# Tuning a minibinder against a RimI-like enzyme

The target is a ribosomal protein S18 acetylase RimI-like enzyme from Microbacteriaceae, possibly just one domain of it.

Target sequence: MTTIRRGVAEDSHSVFLLARQFQTGRVPINIDDFQIAYENVLRHRDQETNVLFVVENDMSVVVGYSLMSVSRLLHASGLTAFLQEIVVDAEERGSGLGSSLVDANESYCVSRGVRQLSMATSRAGEFYHRLGYHAVGEYFKKVLELG

Starting minibinder, 63 residues: QEAKRKARAAAFRQLIAELLKERGITIISNETIDKLLDIYRKNPDALTMEEMRKLFEEVLKEV

A model of the two together, with the target as the first chain:
């Protein structure tokens, strides 16, 4: 039986191994930088706006996570949420854990009066359409030089 | 059987996480992480956890 719960400090290296796959293969990764970012997500004042869930398998091993941000938009009625990251271990593909994580984030949103959950995806559109989401725009990115 | 294989694969990935923490590894590439992951993918039922730990440690010496 799998379990979804809030992530804790002890999950950091497991979450790192899941999260690292979005980075270029030969570029060195600084695990200390990840740890700082991870700790910032877990600070108690940030946990209402940075919601980290992990999913454990039957052996209590973390095999996936999601990170959701909650914010207020001036044009929206109440709070909104954005699913920033959702990752399931490749060995668990096809097991329904991704939809279980989305469901956990939706339930959190409902319990807190958050009326809208959105995400950006380049390759998972069919997955989200099956869950009742629809496309509403394009996601744009620019890497800024810090100077 | 598939459930047993998945549980074993997850346990080996957790071992990688523990080794990174124990060894204090702060800089690593995805190429090195993928090499570690390939060890258990190629030998899912052939080796004990202790044997896998030794193989992981050999790869980490290259870091």
């Amino acid at each position: 039986m799998t379990t979804i719960r809030r992530g804790v400090a002890e999950d950091s290296h497991s979450v790192f191994l899941l999260a690292r796959q979005f980075q270029t293969g030969r570029v060195p990764i600084n695990i200390d930088d990840f740890q700082i970012a991870y700790e910032n997500v877990l600070r108690h004042r940030d946990q209402e706006t940075n919601v980290l869930f992990v999913v454990e398998n039957d052996m209590s091993v973390v095999v996936g996570y999601s990170l959701m941000s909650v914010s207020r938009l001036l044009h929206a009625s109440g709070l909104t949420a954005f699913l920033q990251e959702i990752v399931v271990d490749a060995e668990e593909r096809g097991s329904g854990l991704g939809s279980s994580l989305v469901d956990a984030n939706e339930s959190y949103c409902v319990s807190r009066g958050v009326r809208q959950l959105s995400m950006a995806t380049s390759r998972a559109g069919e997955f989200y359409h099956r869950l009742g989401y629809h496309a509403v725009g394009e996601y744009f990115k620019k890497v800024l030089e810090l100077g | 059987q598939e459930a047993k294989r998945k549980a074993r694969a997850a346990a080996f990935r957790q071992l990688i996480a523990e080794l990174l923490k124990e060894r204090g590894i702060t800089i690593i590439s995805n190429e090195t992480i993928d090499k570690l992951l390939d060890i258990y993918r190629k030998n899912p039922d052939a080796l004990t956890m202790e044997e896998m730990r030794k193989l992981f440690e050999e790869v980490l010496k290259e870091v």

The site centers on a target helix bearing His13, Phe16, Leu17, Arg20 and Gln21. It extends along the loop from Gln23 to Asn30 and across to Val61, Val62 and an acidic patch of Asp89, Glu91 and Glu92. The binder meets it with two helices and the loop between them.

Every structure and outcome here is computed, and nothing has been measured. Each step mutates the running best binder and is compared with it.

## Step 1: Ile33→Tyr

Ile33, in the binder's second helix, packs against target Phe16 and Arg20. With tyrosine there, predicted affinity decreases sharply. No reliable binding pose emerges, perhaps because the ring is too bulky for this spot.

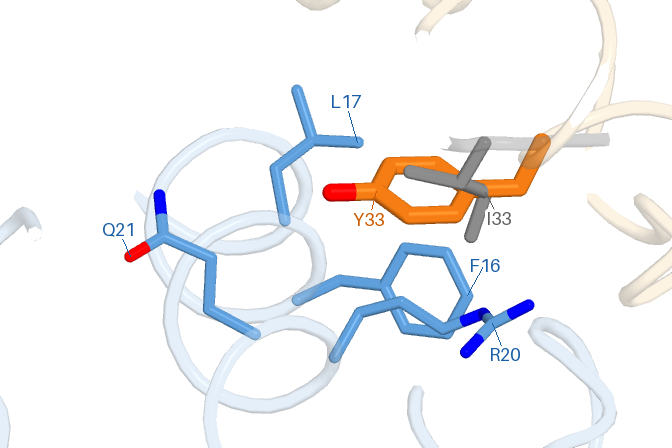
Ile33→Tyr near target Phe16, Leu17, Arg20 and Gln21, with the old side chain gray, the new one orange and target residues blue. Here and below, any dashes link polar atoms that lie close in one sampled model; only those that persist from model to model count as bonds in the text.

## Step 2: Lys21→Tyr/Ile27→Val

Lys21, in the binder's first helix, rests on target His13, while Ile27 in its loop touches target Asn30. The pair underperforms badly in silico. The complex cannot be modelled with confidence, and either mutation could be responsible.

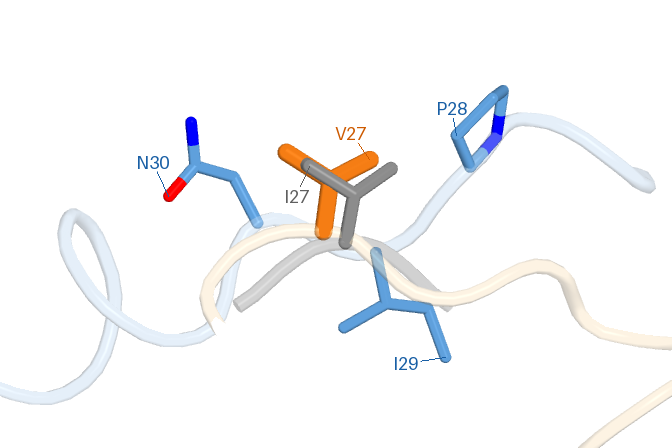
Ile27→Val beside target Pro28, Ile29 and Asn30.

## Step 3: Ile33→Asn

The isoleucine lying against target Phe16 and Arg20 now becomes a small polar residue. This variant is predicted to bind far more weakly and has no dependable pose. Taken with the tyrosine result, that suggests the position needs both modest size and a nonpolar surface.

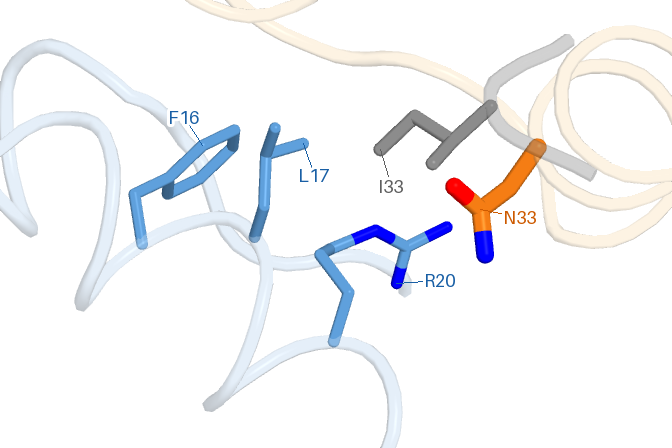
Ile33→Asn near target Phe16, Leu17 and Arg20.

## Step 4: Lys6→Arg/Glu18→Asp

Both positions lie in the binder's first helix. Lys6 only grazes target Glu91, and Glu18 has no lasting target contact. Predicted affinity increases, and this design becomes the running best.

Arg6 packs against target Glu92, while Asp18 stays out of contact. Binder Gln14 gains a hydrogen bond to target Ser14, although binder Arg41 loses its salt bridge to target Glu91. Arginine's broad, positively charged tip plausibly suits the acidic patch, but neither mutation is tested alone.

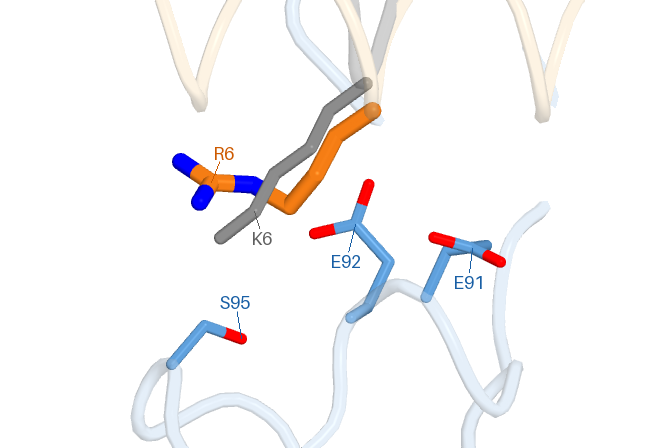
Lys6→Arg near target Glu91, Glu92 and Ser95.

## Step 5: Leu37→Tyr

Leu37, in the binder's second helix, just brushes target Arg20. The substitution leaves predicted affinity essentially unchanged, so the running best stands.

Tyr37 makes only glancing contact with target Leu17. Binder Leu20 gains packing on that same leucine, but binder Asp34 loses its salt bridge to target Arg20. Gains and losses may simply cancel.

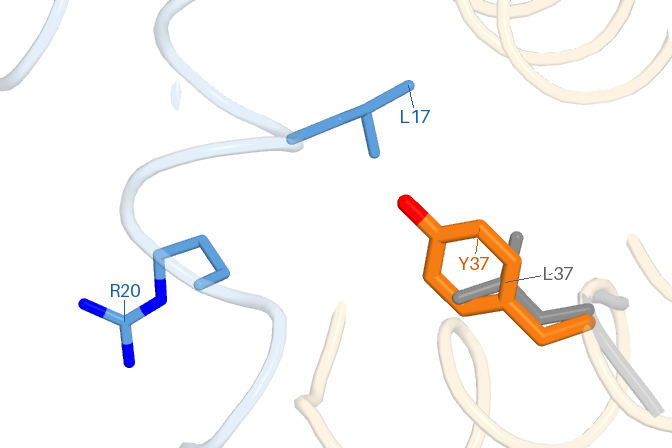
Leu37→Tyr beside target Leu17 and Arg20.

## Step 6: Ile16→Leu/Leu37→Tyr

Binder Ile16 sits against target Leu17, and Leu37 lightly touches target Arg20. The combination is inferior by the score.

Leu16 still meets target Leu17, and Tyr37 skims target Gln21, but binder Arg13 loses its hydrogen bond to the target Val62 backbone. Since Tyr37 alone is neutral, suspicion falls on Leu16 or on the pairing.

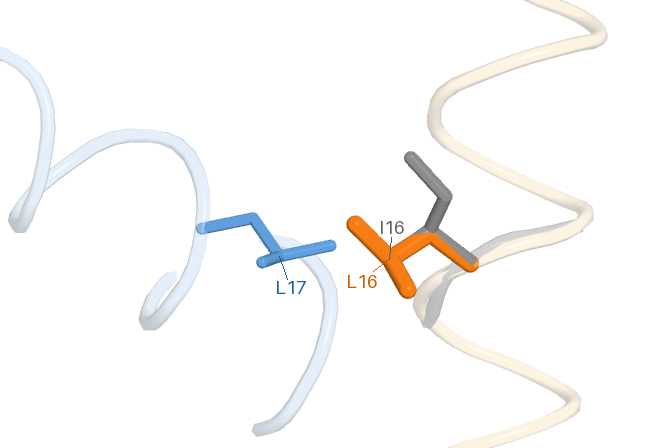
Ile16→Leu next to target Leu17.

## Step 7: Pro44→Leu

Pro44 lies in a loop after the binder's second helix and has no steady contact with the target. Leucine here is expected to reduce affinity.

It makes no steady contact either, yet binder Asn30 loses hydrogen bonds to the backbone of target Arg20 and Gln23. The effect seems indirect, possibly because rigid proline helps hold the binder's shape.

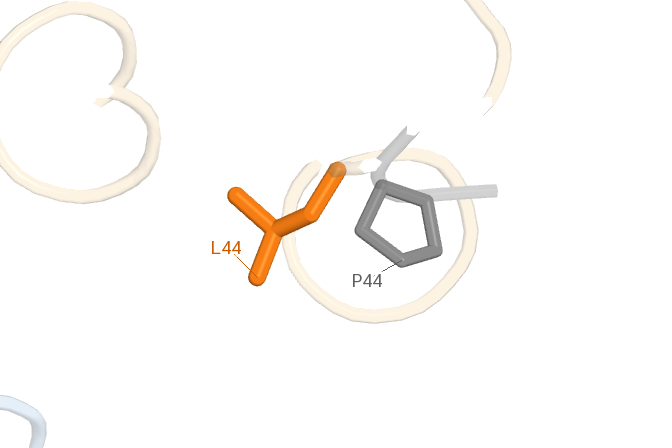
Pro44→Leu, with no target residue close enough to draw.

## Step 8: Ile16→Leu/Lys21→Ala

In the binder's first helix, Ile16 contacts target Leu17 and Lys21 contacts target His13. The double mutant is predicted to bind more weakly.

Both new residues keep those partners, so the contacts do not explain the decline. Leu16 is shared with the weaker design of step 6, which hints that isoleucine fits better without proving it.

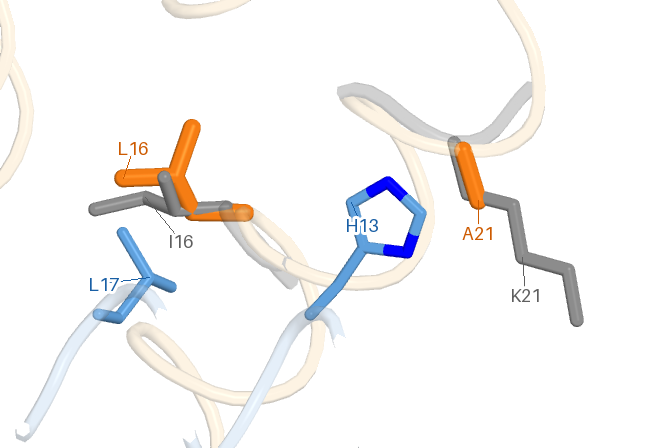
Ile16→Leu/Lys21→Ala beside target His13 and Leu17.

## Step 9: Arg13→His/Ala17→His

Binder Arg13 forms a salt bridge with target Asp89 and a hydrogen bond to the target Val62 backbone. One helical turn along, Ala17 lies against target His13. Predicted affinity decreases steeply, and no credible pose remains.

Histidine is shorter than arginine and mostly uncharged, so it probably cannot replace those bonds. At position 17 it may also crowd the target helix.

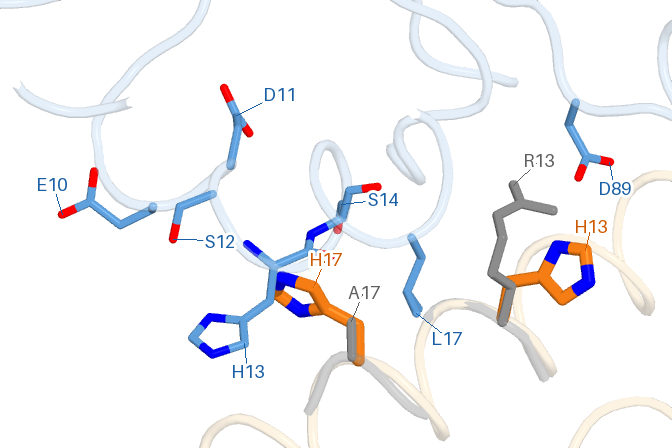
Arg13→His/Ala17→His laid onto the earlier design's pose, near target His13, Ser14, Leu17 and Asp89.

## Step 10: Leu37→Phe

Binder Leu37, with its faint touch on target Arg20, is swapped for a plain aromatic ring. The variant outperforms the running best in silico and replaces it.

Phe37 packs against target Leu17 and Gln21, and binder Leu20 also reaches target Leu17. As with tyrosine, binder Asp34 loses its salt bridge and binder Asn30 loses hydrogen bonds to the target backbone. The likely difference is that a ring without a hydroxyl settles snugly enough to outweigh those losses.

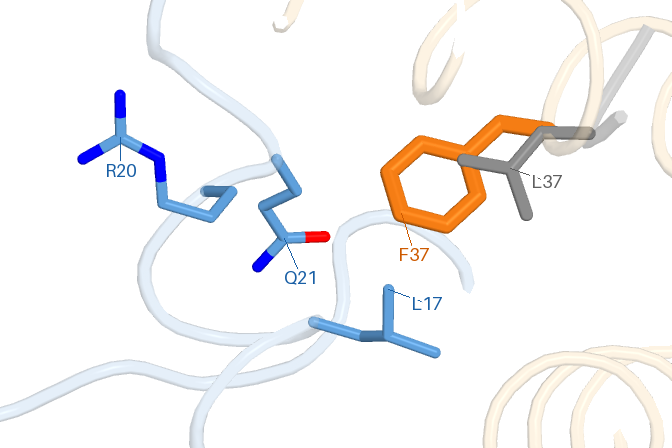
Leu37→Phe among target Leu17, Arg20 and Gln21.

## Step 11: Leu47→Pro

Leu47 sits in a binder loop and makes no persistent target contact. The proline variant is about level by the score and is not kept. Pro47 also stays off the interface, and the loop apparently tolerates its stiffer backbone.

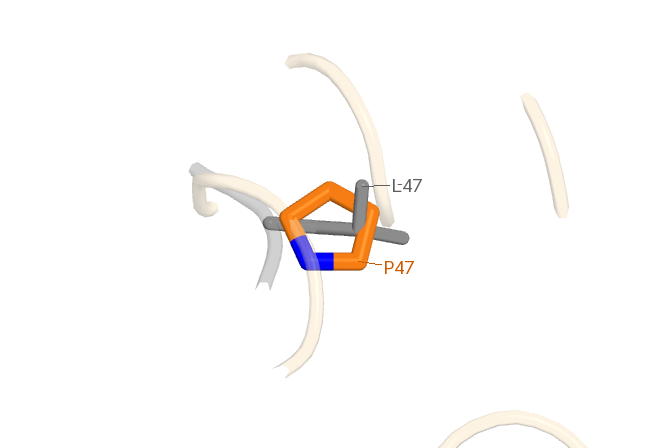
Leu47→Pro, with no target residue near enough to show.

## Step 12: Ile27→Leu

In the running best, binder Ile27 lies across target Pro28 and Asn30. Its isomer leucine is predicted to bind more tightly and is carried forward.

Leu27 has the same partners, but binder Leu20 now packs on target Phe16 and binder Arg41 hydrogen-bonds to target Gln21. Leucine branches farther from the backbone, which may let the loop, and the helices with it, sit more comfortably.

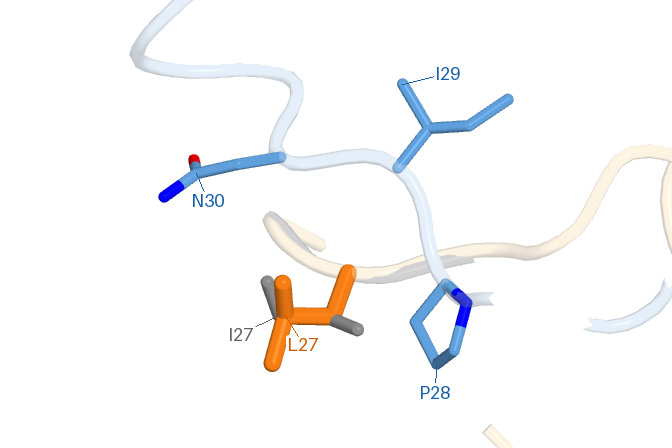
Ile27→Leu against target Pro28, Ile29 and Asn30.

## Step 13: Ala10→Leu

Ala10, in the binder's first helix, nestles against target Val61. The larger side chain is expected to reduce affinity greatly.

Leu10 contacts target Val63 instead. Binder Arg5 loses its salt bridge with target Glu91, and binder Arg6 leaves target Glu92. The extra bulk probably pushes the helix away from the acidic patch.

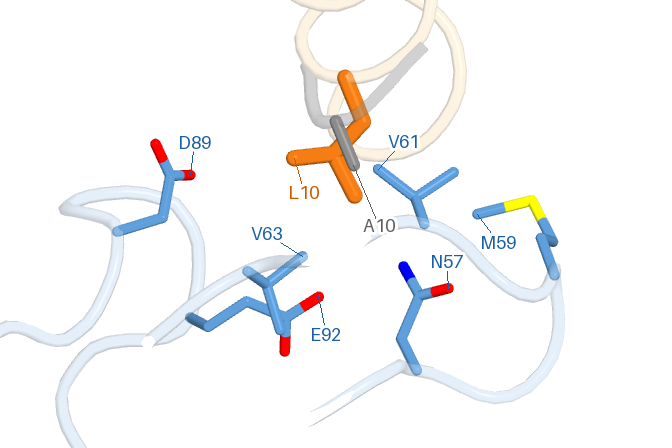
Ala10→Leu near target Val61, Val63, Asp89 and Glu92.

## Step 14: Ala10→Leu/Arg13→Tyr

Binder Ala10 touches target Val61, while Arg13 packs on target Leu17 and Leu18 and bonds to target Val62 and Asp89. This design is far inferior by the score, with no trustworthy pose.

Leu10 is already very costly alone, so tyrosine's share is uncertain. An uncharged ring cannot, however, supply the salt bridge.

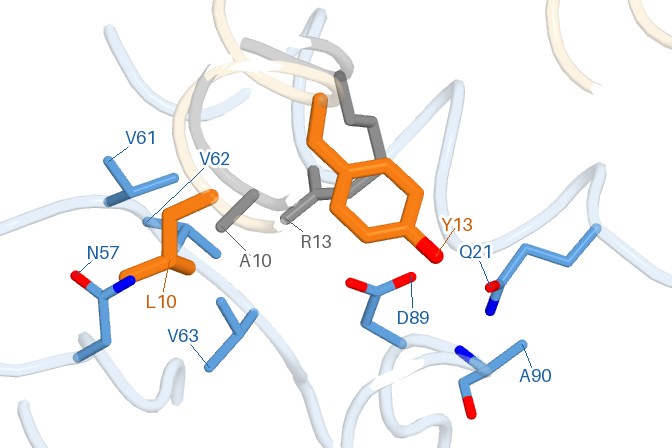
Ala10→Leu/Arg13→Tyr laid onto the earlier design's pose, near target Val61, Val62, Val63 and Asp89.

## Step 15: Leu27→Val

Binder Leu27 spans target Pro28 and Asn30. With valine in its place, predicted affinity decreases by a wide margin.

Val27 reaches only target Pro28, and the backbone hydrogen bond between binder Asn30 and target Gly25 disappears. Valine appears too short to keep the loop seated, which could also account for step 2.

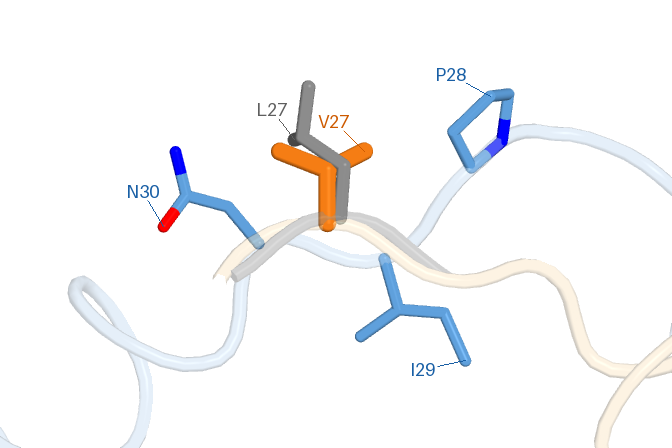
Leu27→Val by target Pro28, Ile29 and Asn30.

## Step 16: Ile25→Met/Leu27→Pro

In the binder's loop, Ile25 grazes target Ile31 and Leu27 covers target Pro28 and Asn30. The variant underperforms heavily in silico, and its placement on the target is uncertain.

Proline lacks leucine's reach and may distort the backbone hydrogen bonds made by its neighbors, binder Thr26 and Ile28. Methionine's part cannot be separated out.

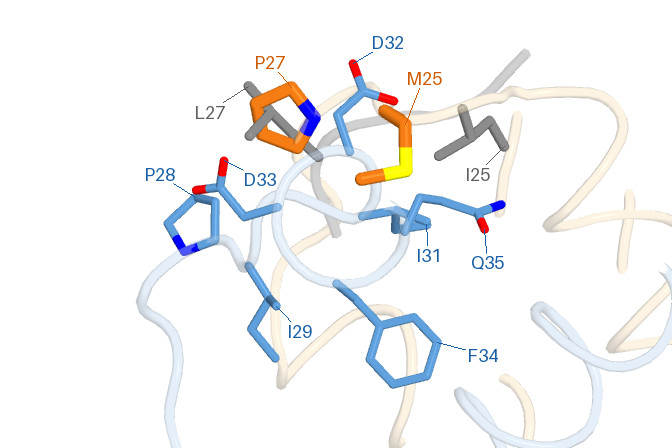
Ile25→Met/Leu27→Pro laid onto the earlier design's pose, near target Pro28, Ile29, Ile31 and Asp32.

## Step 17: Asn30→Lys/Arg41→His

Binder Asn30 hydrogen-bonds to target Arg20 and the backbone of target Thr24 and Gly25. Farther along the second helix, Arg41 bonds to target Gln21 and Glu91. The pair is predicted to bind much more weakly and yields no convincing pose.

Lysine would put a positive charge beside target Arg20, and histidine probably cannot reach target Glu91. Either could explain the result.

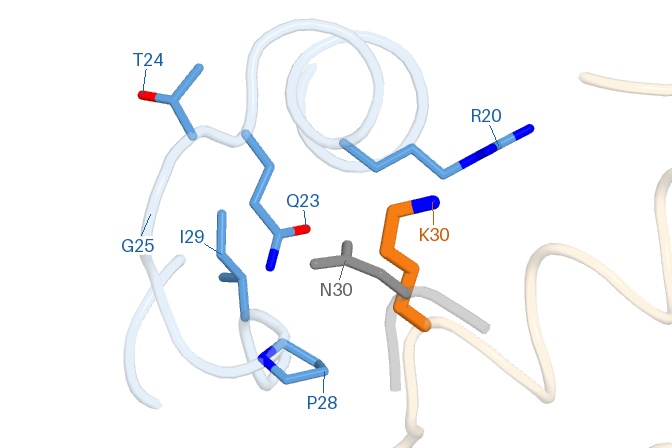
Asn30→Lys near target Arg20, Gln23, Thr24 and Gly25.

## Step 18: Phe37→Leu

Binder Phe37, packed against target Leu17 and Gln21, reverts to leucine. Predicted affinity decreases dramatically.

Leu37 again only brushes target Arg20. The polar contacts lost in step 10 return, while binder Leu20 loses its packing on target Leu17. This supports the inference that covering that leucine is worth more than those bonds.

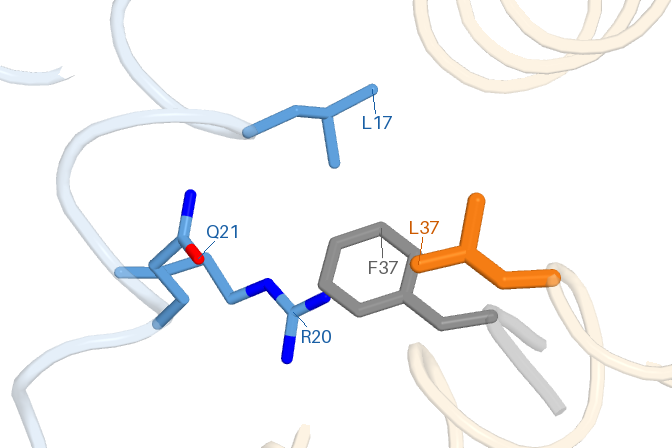
Phe37→Leu near target Leu17, Arg20 and Gln21.

## The resulting design

The overall best is the design from step 12, carrying Lys6→Arg/Glu18→Asp/Ile27→Leu/Leu37→Phe. It is far superior to the start by the score, and its interface is modelled with confidence.

Final sequence: QEAKRRARAAAFRQLIADLLKERGITLISNETIDKLFDIYRKNPDALTMEEMRKLFEEVLKEV

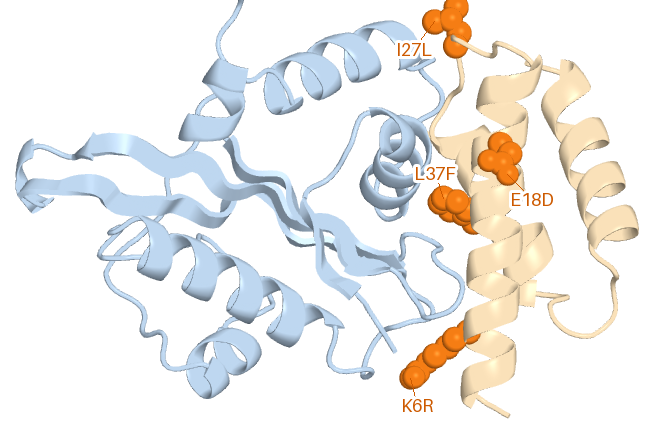
The final complex, with the target pale blue, the binder pale orange and side chains that differ from the start as orange spheres.

## What this target wants

The predictions favor nonpolar cover over target Phe16 and Leu17, supplied by binder Ile16, Leu20, Ile33 and Phe37. Shape matters: position 33 prefers isoleucine to tyrosine or asparagine, and position 37 prefers phenylalanine to leucine or tyrosine.

Along the target's loop, they favor leucine at binder position 27, with isoleucine second and valine far behind. The best design also keeps backbone hydrogen bonds through binder Thr26 and Ile28, and a compact polar Asn30.

The target's acidic patch appears to want long, positive side chains, here binder Arg5, Arg6, Arg13 and Arg41, although evidence from mutations comes only from paired changes. Nearby, a small residue is favored at binder position 10, and possibly at 17.

The predictions argue against adding bulk at those close contacts, shortening position 27, or giving up the bonds of binder Arg13 and Asn30. Even away from the interface, they favor leaving binder Pro44 in place.